# Mutating a minibinder against a CGGC domain-containing protein

Target, a CGGC domain-containing protein from Desulfovibrionaceae (possibly a single domain of it): MTDIGILTCSNTTQDVGCSVFGCLRAVSEAQAPFSAVEYPDGVRVVGVISCAGCAGKRSHEKILRRVGALAASGARAIHFATCMVDGCPFLARYESVIREAYPELAVVRGSHARPPEAFLERLDAAMAAPRQSVPEIAAALRAGA

Starting minibinder, 63 residues: MDEEFLEKFKELMRELIKRGIGEEEFFEYLIKFAEEFEDLEISSSEFRIIAYHMYHEVMYKRQ

The predicted pose of the binder on its target:
């Protein structure tokens, strides 16, 4: 058994209310990031943590304390949840600071499968500006059909 | 993120998780939900998180 942790996006888990079910199902079904190729002796999740929110000087410090707690609980690897891999602009920065602070800890990108590329392309094409009205996004999604 | 928007989104999510839906229905529900909010502004990253999560919870889990 290899003990691992999962690091999720706080906007997803704390704001939107994601239950982490997809990540945990990916582990229990030994989906690709958790398969016997990566973990021949099997995987056990010892904890799920979230990032400390977007922006701010202390976000990496809070992440490091949370990762430290997982490492103290026996985690040998931390997986960034797929939603974070696909959507967090700070992913590489968090990965870097975790690796510097915990060089013995494996840091892996991915948990569950991504949505289809066609879905992501349509979604991203509908967002023409950093901020928009919600109806404007809806109209763009409708037009992109 | 607006509290009413999030609460109504969570209600929609609970309903769609129970029913199961196809990909064409997915965008139809997302579009109709978004059209209910006449003057609400949102960042692109926030909306992307909403739609991504909706797909993951409603569509991906069922496969």
């Amino acid at each position: 058994m290899t003990d691992i942790g999962i690091l999720t996006c706080s906007n997803t888990t704390q704001d939107v209310g994601c239950s982490v079910f997809g990540c945990l199902r990916a582990v229990s079904e030994a989906q690709a990031p958790f398969s016997a190729v990566e973990y021949p002796d099997g995987v056990r999740v010892v904890g799920v943590i979230s990032c400390a929110g977007c922006a701010g000087k202390r976000s990496h410090e809070k992440i490091l304390r949370r990762v430290g707690a997982l490492a103290a609980s026996g985690a040998r690897a931390i997986h960034f949840a797929t939603c974070m891999v696909d959507g967090c602009p700070f992913l590489a920065r968090y990965e870097s600071v975790i690796r510097e602070a915990y060089p013995e800890l494996a840091v892996v990108r991915g948990s569950h499968a991504r949505p289809p590329e066609a879905f992501l392309e349509r979604l991203d094409a509908a967002m023409a500006a950093p901020r928009q009205s919600v109806p404007e996004i809806a109209a763009a999604l409708r037009a992109g059909a | 993120m607006d509290e009413e928007f999030l609460e109504k989104f969570k209600e929609l999510m609970r309903e769609l998780i129970k029913r199961g839906i196809g990909e064409e229905e997915f965008f139809e529900y997302l579009i109709k939900f978004a059209e209910e909010f006449e003057d609400l502004e949102i960042s692109s990253s926030e909306f992307r998180i909403i739609a991504y999560h909706m797909y993951h919870e409603v569509m991906y889990k069922r496969q």

The site included a hydrophobic surface formed by target Phe119, Leu123, Met127, Val134, Ile137 and Leu141. The binder's second and third helices lay against it, with the third reaching on toward target Asp86 and His112. The first helix touched target Val16 and Val134, and a short loop and strand made backbone hydrogen bonds to target Gln132 and Val134.

All structures and effects here were computed rather than measured, with each outcome resting on how a structure prediction model rated the interface. Each variant was built on the best design so far, called the baseline, and compared with it.

## Tyr55 to Met

Binder Tyr55, in the third helix, rested against target Pro115, Pro116 and Phe119. Swapping it for Met was predicted to leave binding about the same, so the baseline stayed. Met reached the same residues, which suggested that a flexible hydrophobic chain could stand in for the ring.

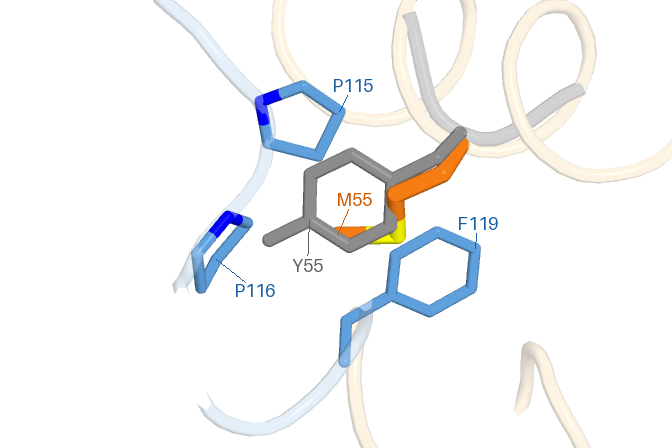
Tyr55 to Met, with the old side chain in gray, the new one in orange, and target Pro115, Pro116 and Phe119 in blue. Here and below, any dashes link polar atoms that lie close in one sampled model; a bond that most other predictions lack is treated as absent in the text.

## Phe37 to Lys

Phe37 sat in the loop after the binder's second helix and touched target Val134. Lys was predicted to impair binding severely and was discarded. It still reached Val134, but a slim chain with a charged tip was probably a poor substitute for an aromatic ring beside that nonpolar residue.

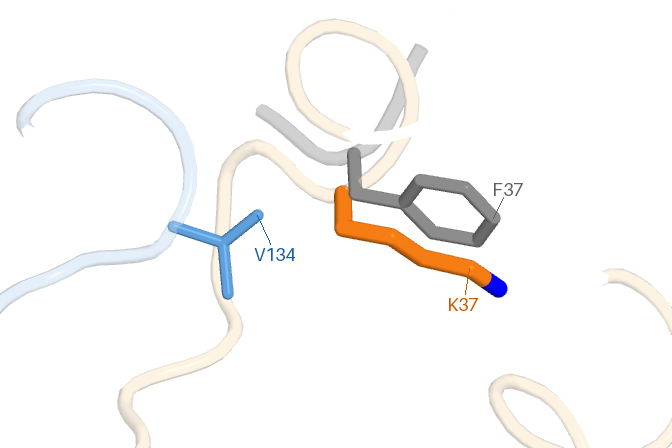
Phe37 to Lys beside target Val134.

## His56 to Glu

From the third helix, binder His56 contacted target Gly22 and His112. Predicted binding hardly moved with Glu, and the mutation was not kept. Glu gave up Gly22 but stayed against His112 and hydrogen-bonded to it, so the gain may have offset the loss.

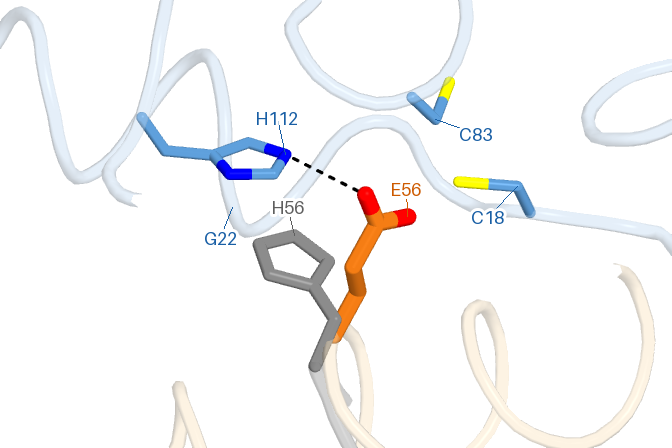
His56 to Glu among target Cys18, Gly22, Cys83 and His112.

## Glu57 to Pro

Binder Glu57, also in the third helix, only grazed target Cys18. The prediction for Pro was greatly impaired binding, so Glu stayed. Pro just brushed target Phe21, and the contacts explained little. The likelier cause was the backbone, since proline lacks the amide hydrogen that helical hydrogen bonding requires.

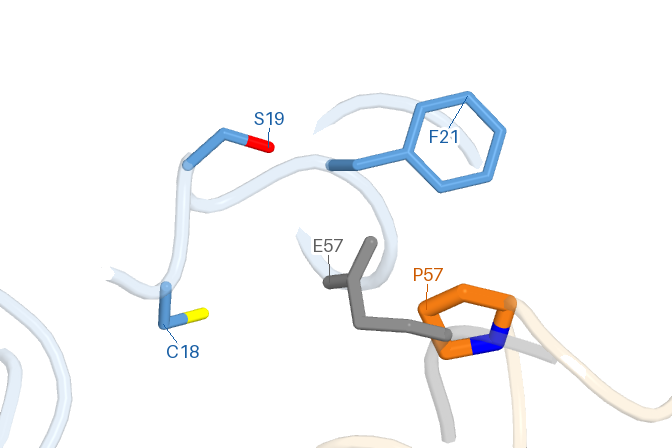
Glu57 to Pro near target Cys18, Ser19 and Phe21.

## Phe27 to Glu

In the binder's second helix, Phe27 lay against target Phe119, Arg122 and Leu141. Glu was predicted to make little difference to binding, leaving the baseline in place. It kept Phe119, lost Leu141 and formed a salt bridge with Arg122. That charge pairing plausibly compensated for the lost hydrophobic surface.

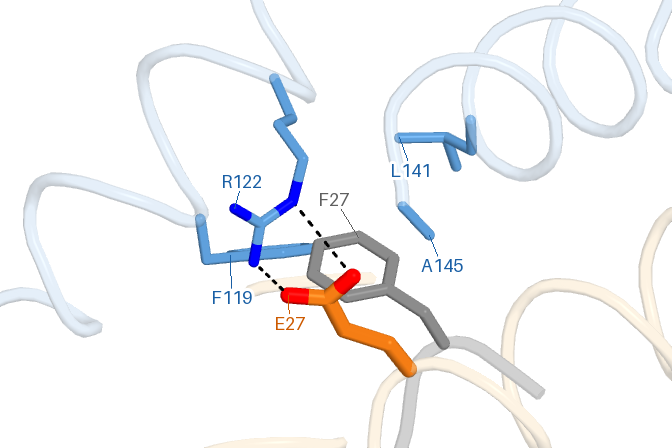
Phe27 to Glu with target Phe119, Arg122, Leu141 and Ala145.

## Lys61 to Phe

Near the binder's C-terminus, Lys61 hydrogen-bonded through its backbone to target Arg25. With Phe there, computed binding was essentially unchanged, and Lys was retained. The ring settled against target Phe21 and Gly22 while the hydrogen bond disappeared, perhaps an even trade.

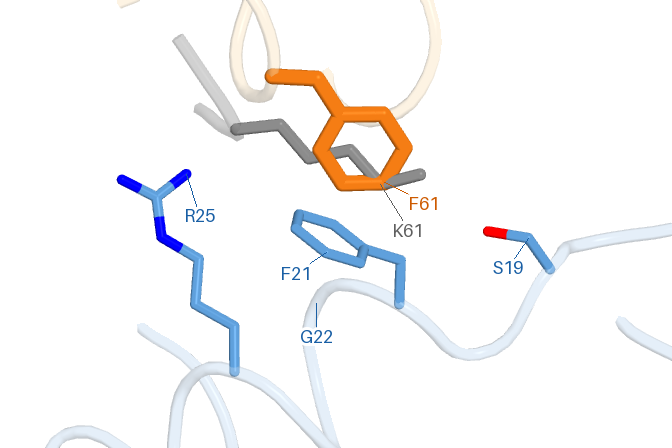
Lys61 to Phe alongside target Ser19, Phe21, Gly22 and Arg25.

## Phe47 to Met

Binder Phe47 projected from the third helix into target Leu123, Met127, Ile137 and Leu141. Mutation to Met was predicted to impair binding sharply and was dropped. Met kept these contacts except for Leu141. The pocket probably favored the breadth and rigidity of a ring over hydrophobicity alone.

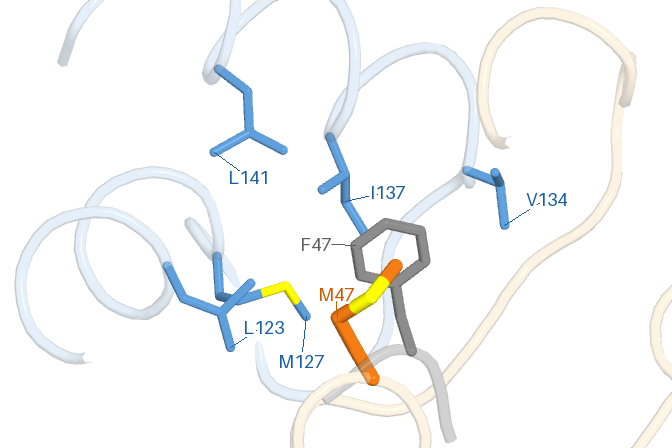
Phe47 to Met amid target Leu123, Met127, Val134, Ile137 and Leu141.

## Tyr52 to Phe

Tyr52, on the binder's third helix, touched target Cys83, Asp86, Pro115 and Leu120 and hydrogen-bonded to Asp86. Phe came out roughly neutral for predicted binding and was not adopted. It lost the hydrogen bond and Cys83 but picked up target Phe119 and Leu123, so the hydroxyl appeared dispensable while the ring remained.

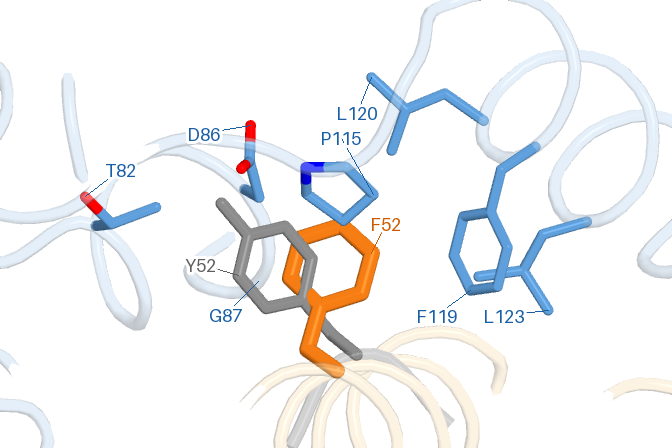
Tyr52 to Phe with target residues including Asp86, Pro115, Phe119, Leu120 and Leu123.

## Leu30 to Glu, Ala34 to Gln and Arg48 to Ser

In the binder's second helix, Leu30 touched target Leu141, and Ala34 skimmed target Val134, Pro135 and Ala138. Binder Arg48, in the third helix, formed a salt bridge with target Asp124, hydrogen-bonded to the backbone of Asp86 and leaned on Leu123.

Together, the mutations were predicted to impair binding heavily, and none was kept. The variant could not be placed reliably on the target, so its contacts were unknown. Polar groups facing a hydrophobic surface and the removal of the arginine could each have contributed.

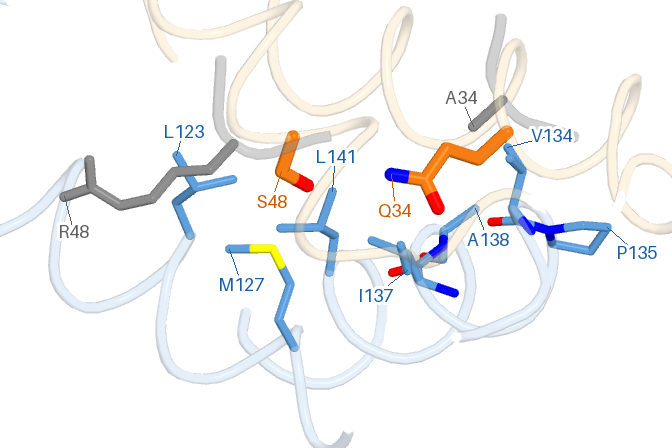
Arg48 to Ser and Ala34 to Gln, overlaid on the baseline's pose near target Leu123, Met127, Val134 and Ala138.

## Leu30 to Met

Here binder Leu30, next to target Leu141, was changed alone. Met was predicted to impair binding, so Leu remained. Met made only glancing contact with target Phe119 and Leu141. Branched leucine may have fitted better, though the Leu141 contact was an incomplete explanation, because it had also vanished without penalty in the Phe27 to Glu variant.

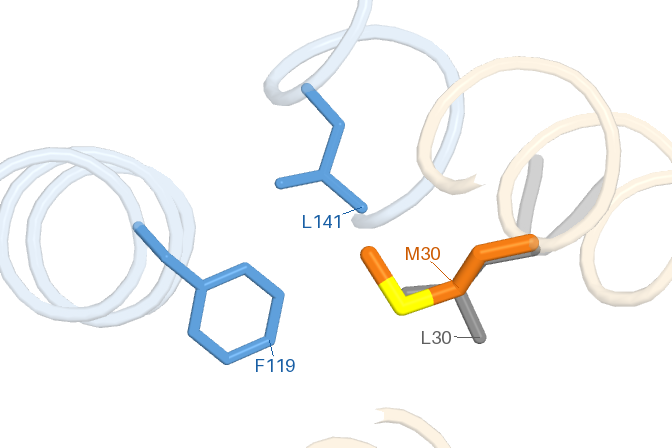
Leu30 to Met next to target Phe119 and Leu141.

## Ala34 to Leu

The methyl group of binder Ala34 scarcely reached target Val134, Pro135 and Ala138. Leu was predicted to improve binding, and this variant became the baseline. The larger side chain nestled against Val134 and Ala138, probably filling space that alanine had left open. Elsewhere, binder Ser44 gained a hydrogen bond to target Gln132, while binder Leu30 and Phe47 lost touch with target Leu141.

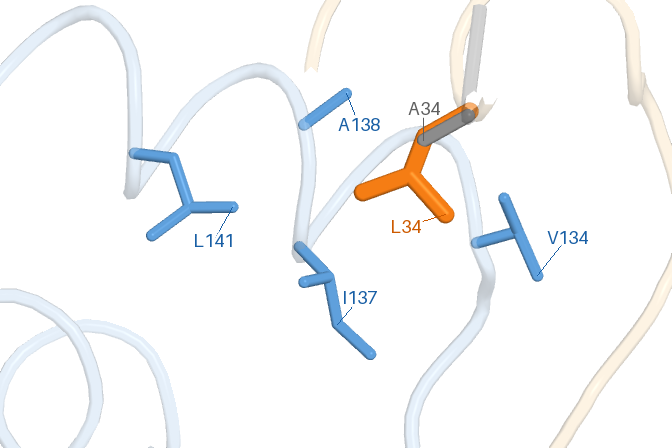
Ala34 to Leu facing target Val134, Ile137, Ala138 and Leu141.

## Phe27 to Ile, Leu40 to Asp and His56 to Asn

Binder Leu40, in the loop before the strand, lay against target Val134 and shared a backbone hydrogen bond with it. Binder Phe27 touched target Phe119, Arg122 and Leu141, and binder His56 touched target His112. This combination was predicted to impair binding badly and was set aside.

Ile27 lost Leu141, Asn56 hydrogen-bonded to His112, and Asp40 preserved the interactions with Val134. Since positions 27 and 56 had tolerated Glu, a carboxylate against valine was the leading suspect, although no variant isolated it.

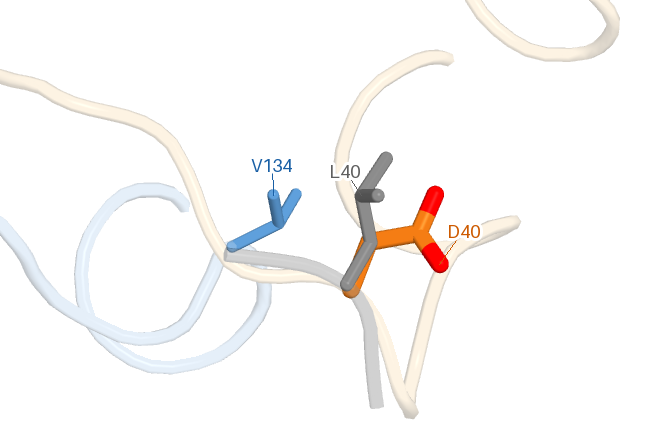
Leu40 to Asp beside target Val134.

## Glu41 to Thr, Ser43 to Ala and His53 to Asn

On the binder's strand, Glu41 formed a salt bridge with target Arg131 and touched Gln132 and Ser133, while Ser43 lightly met target Pro130 and Arg131. Binder His53, in the third helix, contacted target Thr12, Val16 and Cys18. Binding was predicted to improve, and all three mutations entered the baseline.

Thr41 replaced the salt bridge with a hydrogen bond and kept its other neighbors. Ala43 remained peripheral, and Asn53 lost Val16. Binder Ser45 and Glu46 also gained contacts with target Pro89 and Cys54, respectively. Threonine's preference for strands may have steadied the backbone pairing, but the credit could not be assigned to any single mutation.

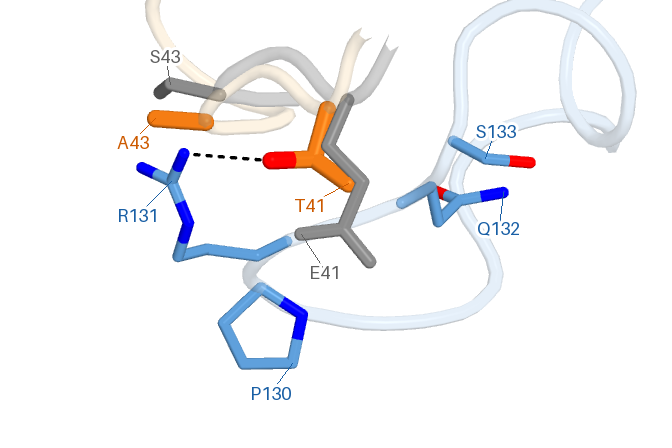
Glu41 to Thr and Ser43 to Ala along target Pro130, Arg131, Gln132 and Ser133.

## Leu6 to Phe

In this baseline, Leu6 of the binder's first helix rested on target Asp15. The model predicted that Phe would impair binding, so Leu was kept. Phe found no consistent partner on the target, and binder Glu46 lost target Cys54. The bulkier ring may not have fitted where leucine had.

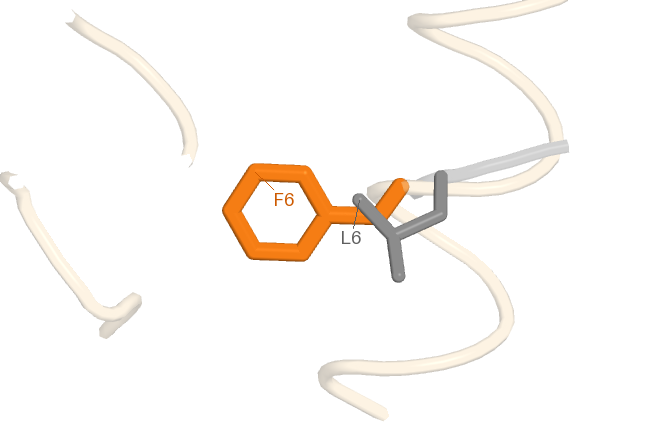
Leu6 to Phe, with the old binder overlaid on the new pose and no target residue near enough to draw.

## Phe26 to Asn, Tyr52 to His and Tyr55 to Asp

Binder Phe26, in the second helix, touched target Phe119, as did binder Tyr55, which also covered Pro115 and Pro116. Binder Tyr52 still contacted target Cys83, Asp86, Pro115 and Leu120. Replacing all three was predicted to impair binding greatly, and the baseline held.

Asn26 had no stable contact, His52 lost Leu120 and the Asp86 hydrogen bond, and Asp55 lost Pro116. Positions 52 and 55 had accepted nonpolar replacements, so the likely problem was making this whole face polar.

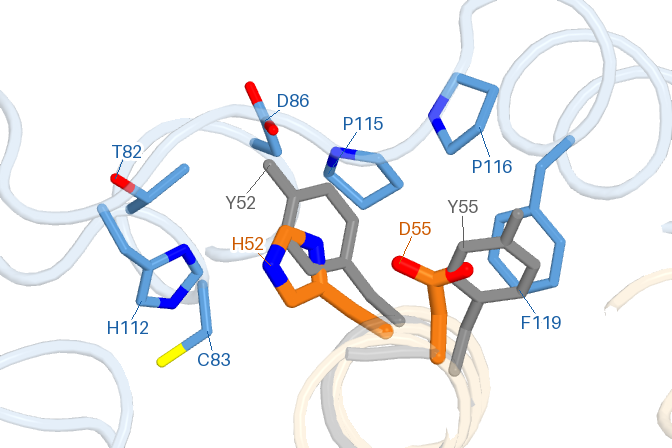
Tyr52 to His and Tyr55 to Asp near target residues including Asp86, Pro115, Pro116 and Phe119.

## Phe27 to Met, Leu34 to Ile and Ile49 to Leu

Binder Phe27 lay against target Phe119, Arg122 and Leu141, and binder Leu34 against target Val134 and Ala138. Ile49, in the binder's third helix, touched target Cys9 and Gly87. These substitutions were predicted to impair binding by a wide margin and were not carried forward.

Met27 kept the same partners, Ile34 added target Ile137, and Leu49 shifted to target Thr12. Binder Phe5 and Phe37 both lost target Val134. Altered branching may have disturbed the packing there, though the responsible mutation remained unclear.

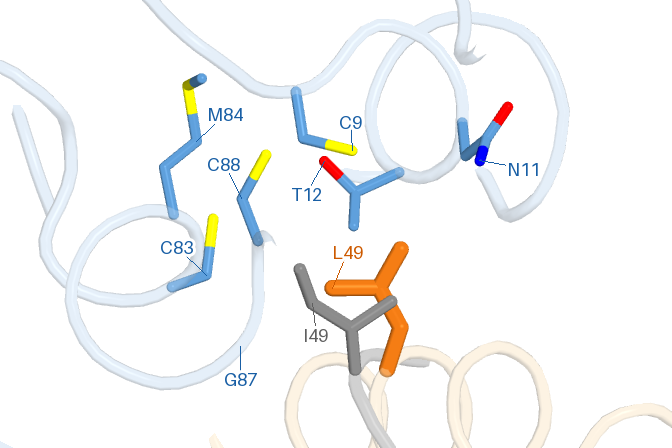
Ile49 to Leu among target residues including Cys9, Asn11, Thr12 and Gly87.

## The final design and what the target favored

The best design carried Ala34 to Leu, Glu41 to Thr, Ser43 to Ala and His53 to Asn. Its interface was modelled with confidence, and it was predicted to bind far better than the start.

Final sequence: MDEEFLEKFKELMRELIKRGIGEEEFFEYLIKFLEEFEDLTIASSEFRIIAYNMYHEVMYKRQ

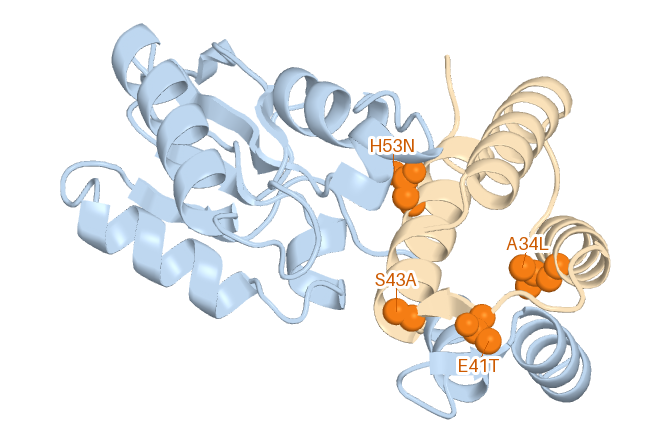
The final complex, with the target in pale blue, the binder in pale orange and the mutated side chains as orange spheres.

The predictions favored well-fitted hydrophobic side chains on the binder: Phe47 against target Met127 and Ile137, Leu30 near target Leu141, and Leu34 and Phe37, probably with Leu40, around target Val134. The best design also retained backbone pairing along target Pro130 to Val134, with binder Thr41, Ala43 and Asn53 supported only as a set.

Over target Pro115 and Phe119, the predictions favored nonpolar cover but allowed some choice, with Tyr or Phe at binder position 52 and Tyr or Met at 55. Binder positions 27, 56 and 61 each tolerated a very different side chain that found a new interaction.

They disfavored charge beside target Val134, a polar face across binder positions 26, 52 and 55, proline at 57, Phe at 6, and Met at 30 or 47. Even swaps among hydrophobic residues could be costly in these models, so shape appeared to matter along with polarity.